# Designing a minibinder for a UspA domain-containing protein

A tryptophan sits on a helix of the UspA domain-containing protein from *Catellatospora chokoriensis*, its broad ring among hydrophobic side chains and arginines. This site is the target for an 84-residue minibinder. Plausible as they may seem, all the structures and binding effects here are computed, not measured.

Target sequence: MRGLRWKQCEQPVTALRRAAWHGYLAVIAGLAPALRDVSTPDEQVTAEFAALGAHLHVHAGLWGEDGLRLVAVAARADAMFVAGDRTGSMVLTRALARRLFILSRSTPTRSQGGEDRPRPSGAAG

Starting binder: MKRESFEELLEKLKKLLSKEFPDYADEFDKIFSKFESKRASIKSLVEFFDDIYEIMENTEDKDDEFLEEFPTLFEMLFDYQAKN

Predicted starting complex, target first:
């Protein structure tokens, strides 16, 4: 009877892709315009970076190593902005958007219906 | 190409999507017409690209050229709109 009640969803190639797409939109529709407009208050740009960082952290596990890279790139772009390097921040922000878009189109290489290893490494500690 | 208007960027995007996903060309036409009937804003552009994504989500991966061109046009459209 294992696994019956926890068919929460098939694994989430779709969830992976959607989370990446929403991150991409957040960068392009919110963060990048705020960075581009030099008159945007710094607190507003910082809030955009914080919102993006939260989104990436929540979903990083879906993306594996790519998730860790996304989090790191976003944090570096934020740090560059804080240091006054707006051009460098924008360069990294655009690179981040590109990586998110690529993840939103990731190959349909289905691992076996998702990672159904309920406890392979979990609770074992 | 010197300086592209917002409308020229939209046409390039429509051509790209219809070429890459020809089975969905009619759906893209509807989405573009709906967007073009409104006044462009960041909000309407977000809704527009969400509509496009819902179609793209149903498609298989495409070649490297699409992966380069789509985000370029996407960014240019948002940069244009944020400026205005």
């Amino acid at each position: 009877m294992r696994g019956l009640r926890w068919k929460q969803c098939e694994q989430p190639v779709t969830a992976l892709r959607r989370a990446a797409w929403h991150g991409y939109l957040a960068v392009i529709a919110g963060l990048a315009p705020a960075l581009r407009d030099v008159s945007t208050p710094d607190e507003q740009v910082t809030a955009e970076f914080a919102a993006l960082g939260a989104h990436l952290h929540v979903h990083a596990g879906l993306w594996g190593e790519d998730g860790l890279r996304l989090v790191a790139v976003a944090a570096r772009a934020d740090a560059m902005f804080v240091a006054g390097d707006r051009t460098g921040s924008m360069v990294l922000t655009r690179a981040l958007a590109r990586r998110l878009f690529i993840l939103s189109r990731s190959t349909p290489t289905r691992s076996q219906g998702g990672e159904d290893r309920p406890r392979p490494s979990g609770a074992a500690g | 190409m010197k300086r592209e208007s917002f409308e020229e960027l939209l046409e390039k995007l429509k051509k790209l999507l219809s070429k890459e996903f020809p089975d969905y060309a009619d759906e893209f036409d509807k989405i573009f017409s709906k967007f073009e009937s409104k006044r462009a804003s960041i909000k309407s552009l977000v809704e527009f690209f969400d509509d496009i994504y819902e179609i793209m989500e149903n498609t298989e991966d495409k070649d490297d050229e699409f992966l380069e061109e789509f985000p370029t046009l996407f960014e240019m459209l948002f940069d244009y709109q944020a400026k205005n």

That tryptophan is target W21. The binder's helix 3 lies against it, helix 4 covers target L25, I28 and F101, and the connecting loop passes target R105. Each mutant is made from the incumbent, the best binder so far, and compared with it. Only mutations with a positive predicted effect are carried forward.

## Helix 4 and the loop before it

What happens with D to E at position 61 and E to K at position 75? The predicted effect is negative. Binder D61 only grazes the target, while E75 rests against target I28. The mutant cannot be placed reliably, so its contacts are unknown, though a lysine may be unwelcome among so many arginines.

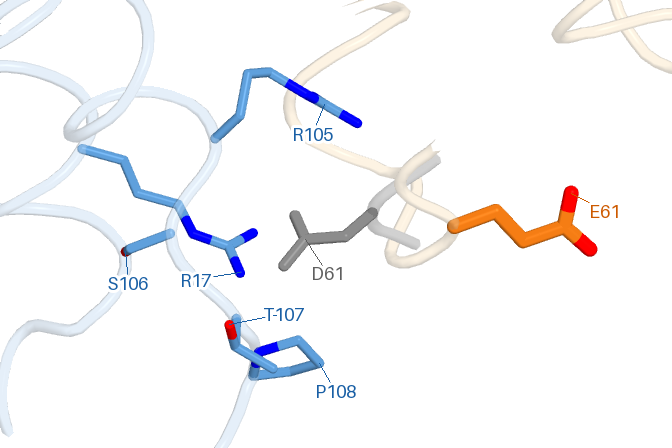
D to E at position 61, overlaid on the incumbent's pose near target R17, R105 and S106, with the old side chain gray, the new one orange and target residues blue. Here and below, any dashes link polar atoms that lie close in one sampled model; the text counts only contacts that most of the models share.

What if D to E at position 61 comes with E to D at position 68 instead? The predicted effect is neutral. Position 61 still just brushes target R105, and the shorter acid at 68 keeps the salt bridge to target R98. This suggests that the charge reversal at 75 caused the previous setback.

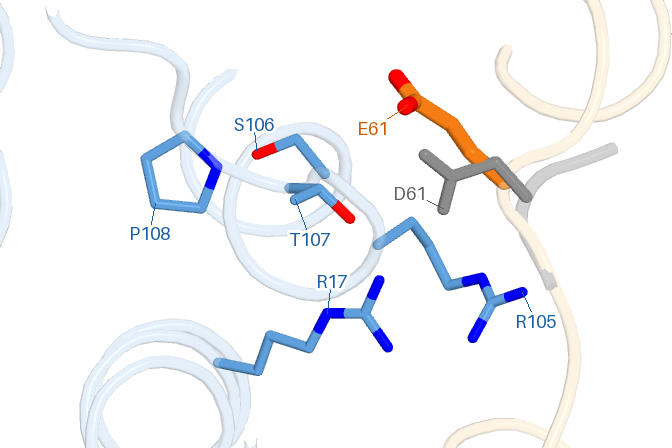
D to E at position 61, beside target R17, R105 and S106.

How does E to A at position 68 fare with F to Y at position 74? Here the predicted effect is strongly negative. Alanine cannot bridge to target R98, and tyrosine adds a hydroxyl where binder F74 nestles among target W21, Y24, L25 and I28. Either could hurt, and no dependable pose emerges to explain the result.

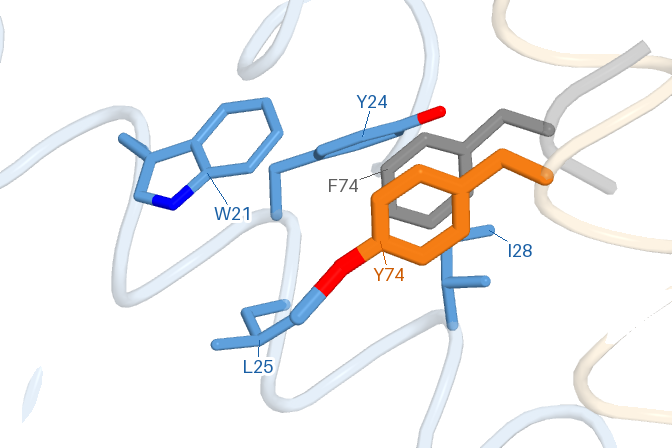
F to Y at position 74, among target W21, Y24, L25 and I28.

And P to L at position 71 with F to W at position 74? This pair has a strongly negative predicted effect. Binder P71 lies against target R98 and F101, one helical turn from binder F74. Both replacements are larger and may crowd the interface, but the mutant's placement is too uncertain to tell.

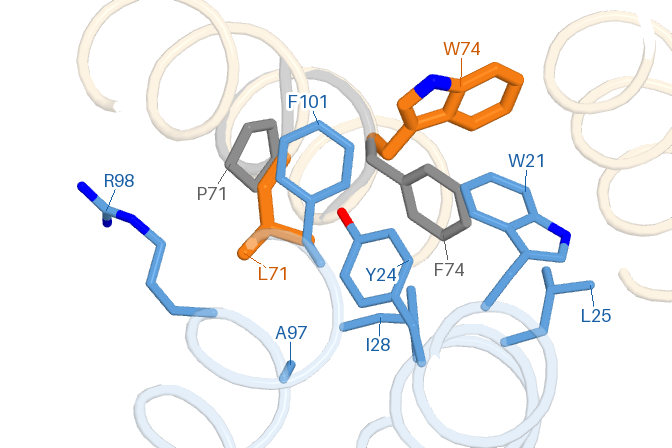
P to L at position 71 and F to W at position 74, overlaid on the incumbent's pose near target W21, I28 and F101.

## Helix 3 and its exit

What comes of D to N at position 50 and Y to F at position 53? The predicted effect is positive, making this mutant the incumbent. Binder N50 preserves the hydrogen bond to target W21. The ring at 53 gives up a hydrogen bond to the backbone of target R17 but still covers target R18 and W21. Burying less charge and polarity may help, though neither mutation is tested alone.

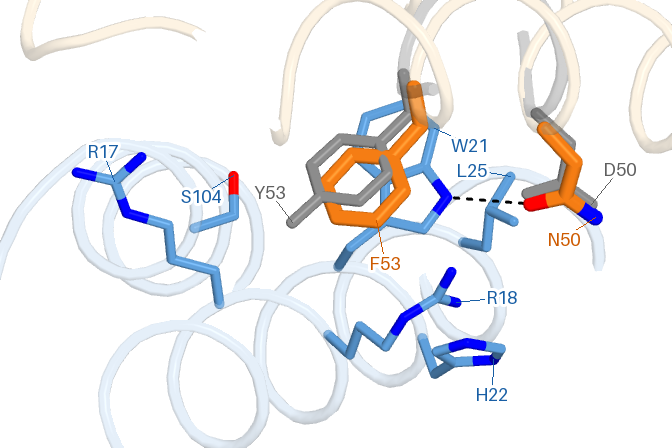
D to N at position 50 and Y to F at position 53, facing target R17, R18 and W21.

What about E to V at position 57 with T to E at position 59? Both are kept, as the predicted effect is positive. Position 57 trades a salt bridge with target R18 for contact with target T14 and a backbone hydrogen bond to target R17. Binder E59 bonds through its backbone to target R17 and R105, and its charge plausibly suits these basic neighbors.

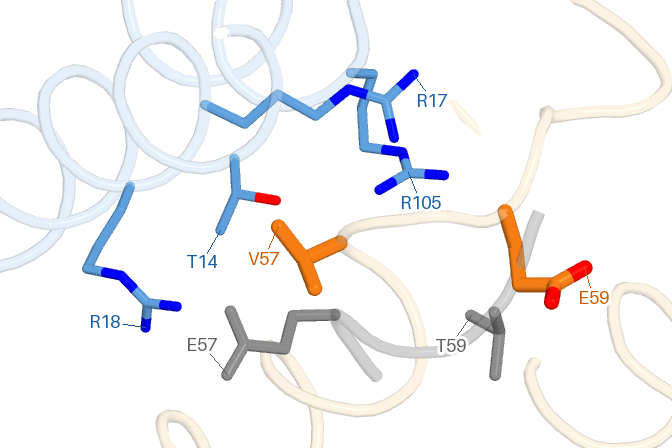
E to V at position 57 and T to E at position 59, near target T14, R17, R18 and R105.

## The hydrophobic face and adjoining loop

How does the binder take P to I at position 71 and F to I at position 78? The effect is predicted to be strongly negative. Binder I71 keeps proline's partners, but I78 reaches only target I28, where phenylalanine also spans target L25 and A29. That lost coverage is a likely contributor.

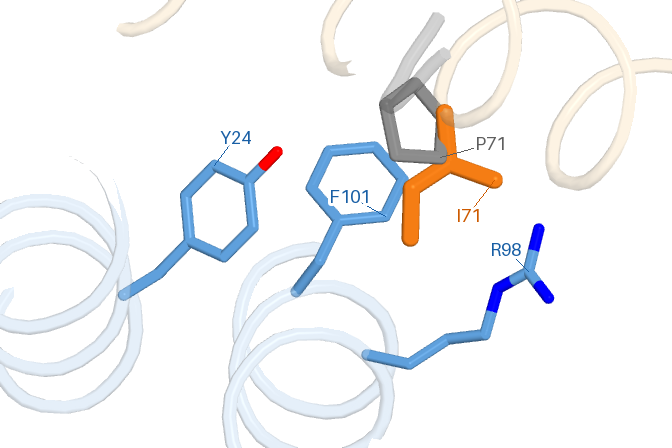
P to I at position 71, beside target Y24, R98 and F101.

Where do M to I at position 56 and N to L at position 58 lead? They give a positive predicted effect and a new incumbent. Binder I56 retains the backbone hydrogen bond to target R105 and now also leans against it, while binder L58 loses asparagine's hydrogen bond to target T14. New contacts elsewhere, including binder E60 with target T107 and binder F66 with target F101, suggest a better-seated interface.

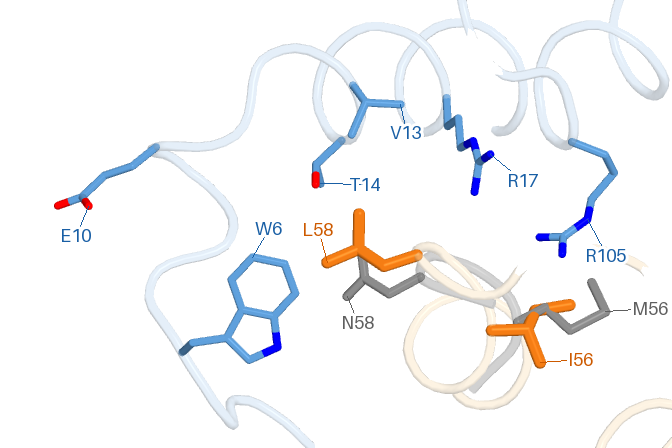
M to I at position 56 and N to L at position 58, near target V13, T14, R17 and R105.

What follows from L to I at position 58 with F to Y at position 74? The predicted effect is strongly negative. Position 58 loses its faint contacts, and the ring at 74 no longer meets target L25. Both mutants carrying Y74 fare badly, suggesting that a hydroxyl fits poorly in this hydrophobic patch.

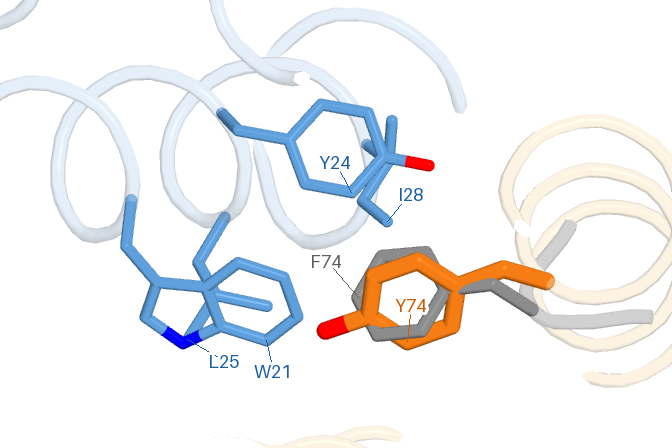
F to Y at position 74, with target W21, Y24, L25 and I28.

How about F to L at position 49 and P to F at position 71? The predicted effect comes out negative. Binder L49 still touches target W21, and F71 reaches beyond target F101 to Y24, A97 and R98. However, binder V46, F66 and F70 each lose a packing partner, so the gains may come at their expense.

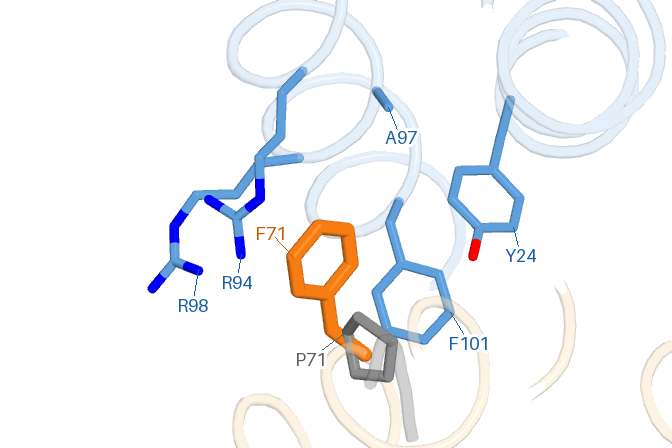
P to F at position 71, among target Y24, A97, R98 and F101.

## Along helix 3

What do F to M at position 53 and E to Q at position 54 do? Their predicted effect is strongly negative. Methionine keeps the contact with target W21 but not those with R17 and R18, and glutamine forfeits the salt bridge to target R18. A flat ring and an acid both pair well with arginine, which probably explains the cost.

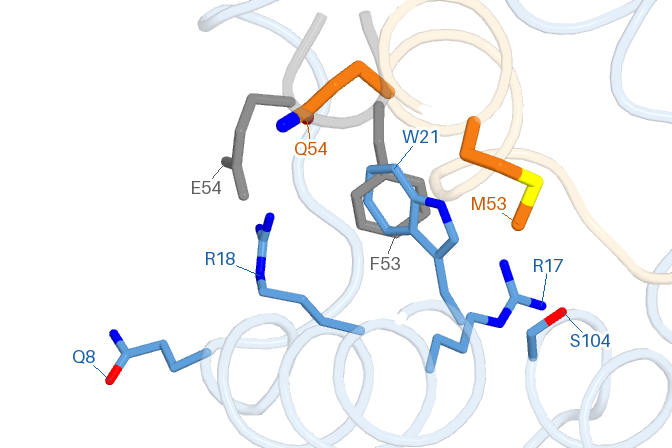
F to M at position 53 and E to Q at position 54, facing target R17, R18 and W21.

What if F to L at position 49 is paired with E to A at position 4? A strongly negative effect is predicted. Position 4 has no lasting target contact in either form. Binder L49 still meets target W21, yet binder V46, F66 and L67 lose contacts. Both L49 mutants loosen V46 and F66, hinting that the ring at 49 supports the wider interface.

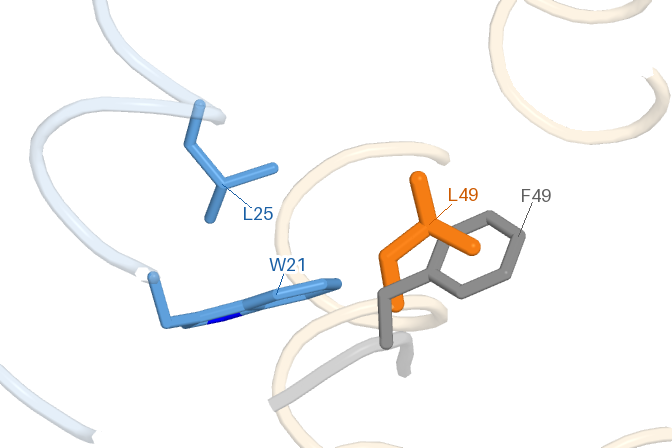
F to L at position 49, beside target W21 and L25.

How do I to R at position 42 and E to N at position 54 turn out? Together they have a strongly negative predicted effect. Arginine turns a glancing contact with target A29 into a hydrogen bond to its backbone, while position 54 swaps its salt bridge with target R18 for a hydrogen bond. Losing that acid is again a plausible cause.

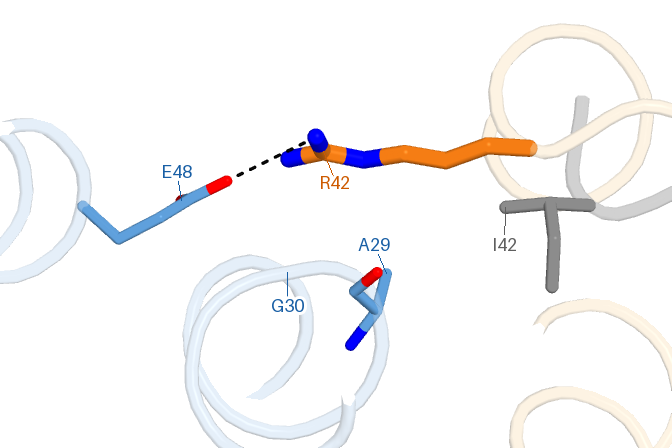
I to R at position 42, near target A29, G30 and E48.

## The charged rim

What results from K to E at positions 15 and 62? The predicted effect is negative. Position 15 makes no stable target contact. Binder E62 gains a salt bridge to target R105, but binder D61 loses its own, and binder E60 releases target T107. The new acid seems to displace existing interactions.

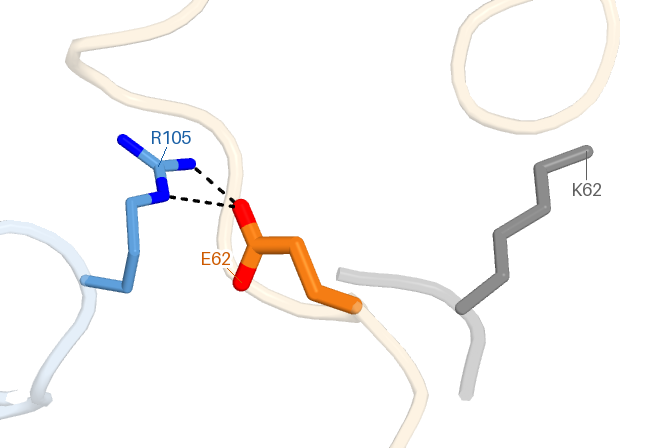
K to E at position 62, beside target R105.

And E to R at position 27 with D to H at position 61? A negative effect is predicted. Position 27 forms no lasting contact either way, whereas histidine only skims target R105, where aspartate makes a salt bridge. That loss is the likelier explanation.

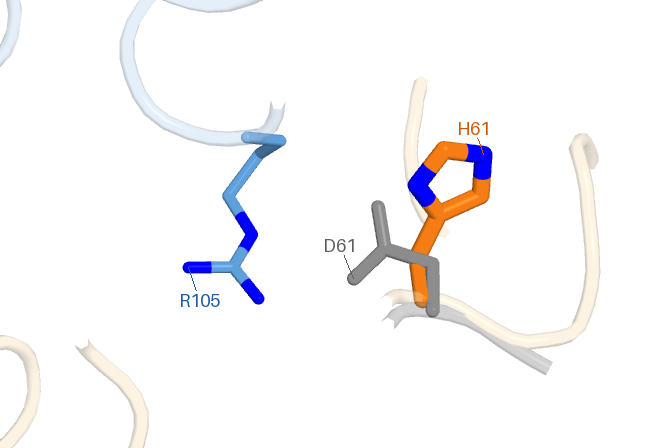
D to H at position 61, beside target R105.

What happens with D to L at position 61 and D to E at position 79? The predicted effect is strongly negative. Binder E79 maintains the salt bridge to target R36, but leucine cannot form one with target R105, and binder E60 loses its bridge to target R17. The loop appears to need its acids.

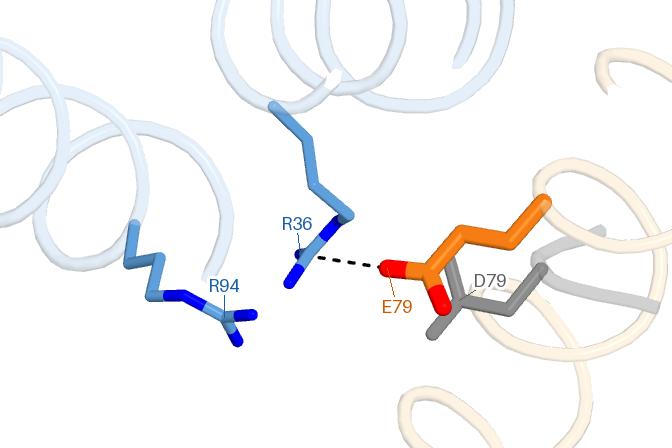
D to E at position 79, near target R36 and R94.

## The whole interface

The best design overall carries N50, F53, I56, V57, L58 and E59. Relative to the start, their combined predicted effect is strongly positive, and the interface is modelled with confidence.

Final binder: MKRESFEELLEKLKKLLSKEFPDYADEFDKIFSKFESKRASIKSLVEFFNDIFEIIVLEEDKDDEFLEEFPTLFEMLFDYQAKN

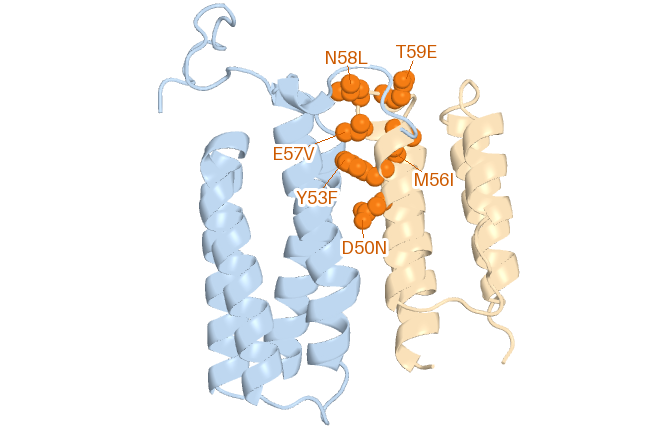
The final complex, with the target pale blue, the binder pale orange and side chains that differ from the start as orange spheres.

The predictions favor a binder with a phenylalanine-rich center: F49, F53, F70 and F74 around target W21, and F78 across target L25, I28 and A29. Binder F66, L67 and a compact P71 cover target F101, while neutral N50 hydrogen-bonds to target W21.

Around that center, they favor hydrophobic residues at binder positions 56 to 58, backbone hydrogen bonds to target R17 and R105, and acids facing arginines. Binder E54, E60, D61, E75 and D79 pair with target R18, R17, R105, R94 and R36, respectively.

Because the mutations come in pairs, individual lessons remain inferences. Still, the predictions argue against tyrosine or tryptophan at binder position 74, larger side chains at 71, losing the rings at 49, 53 or 78, and removing the negative charge at 54, 61 or 75.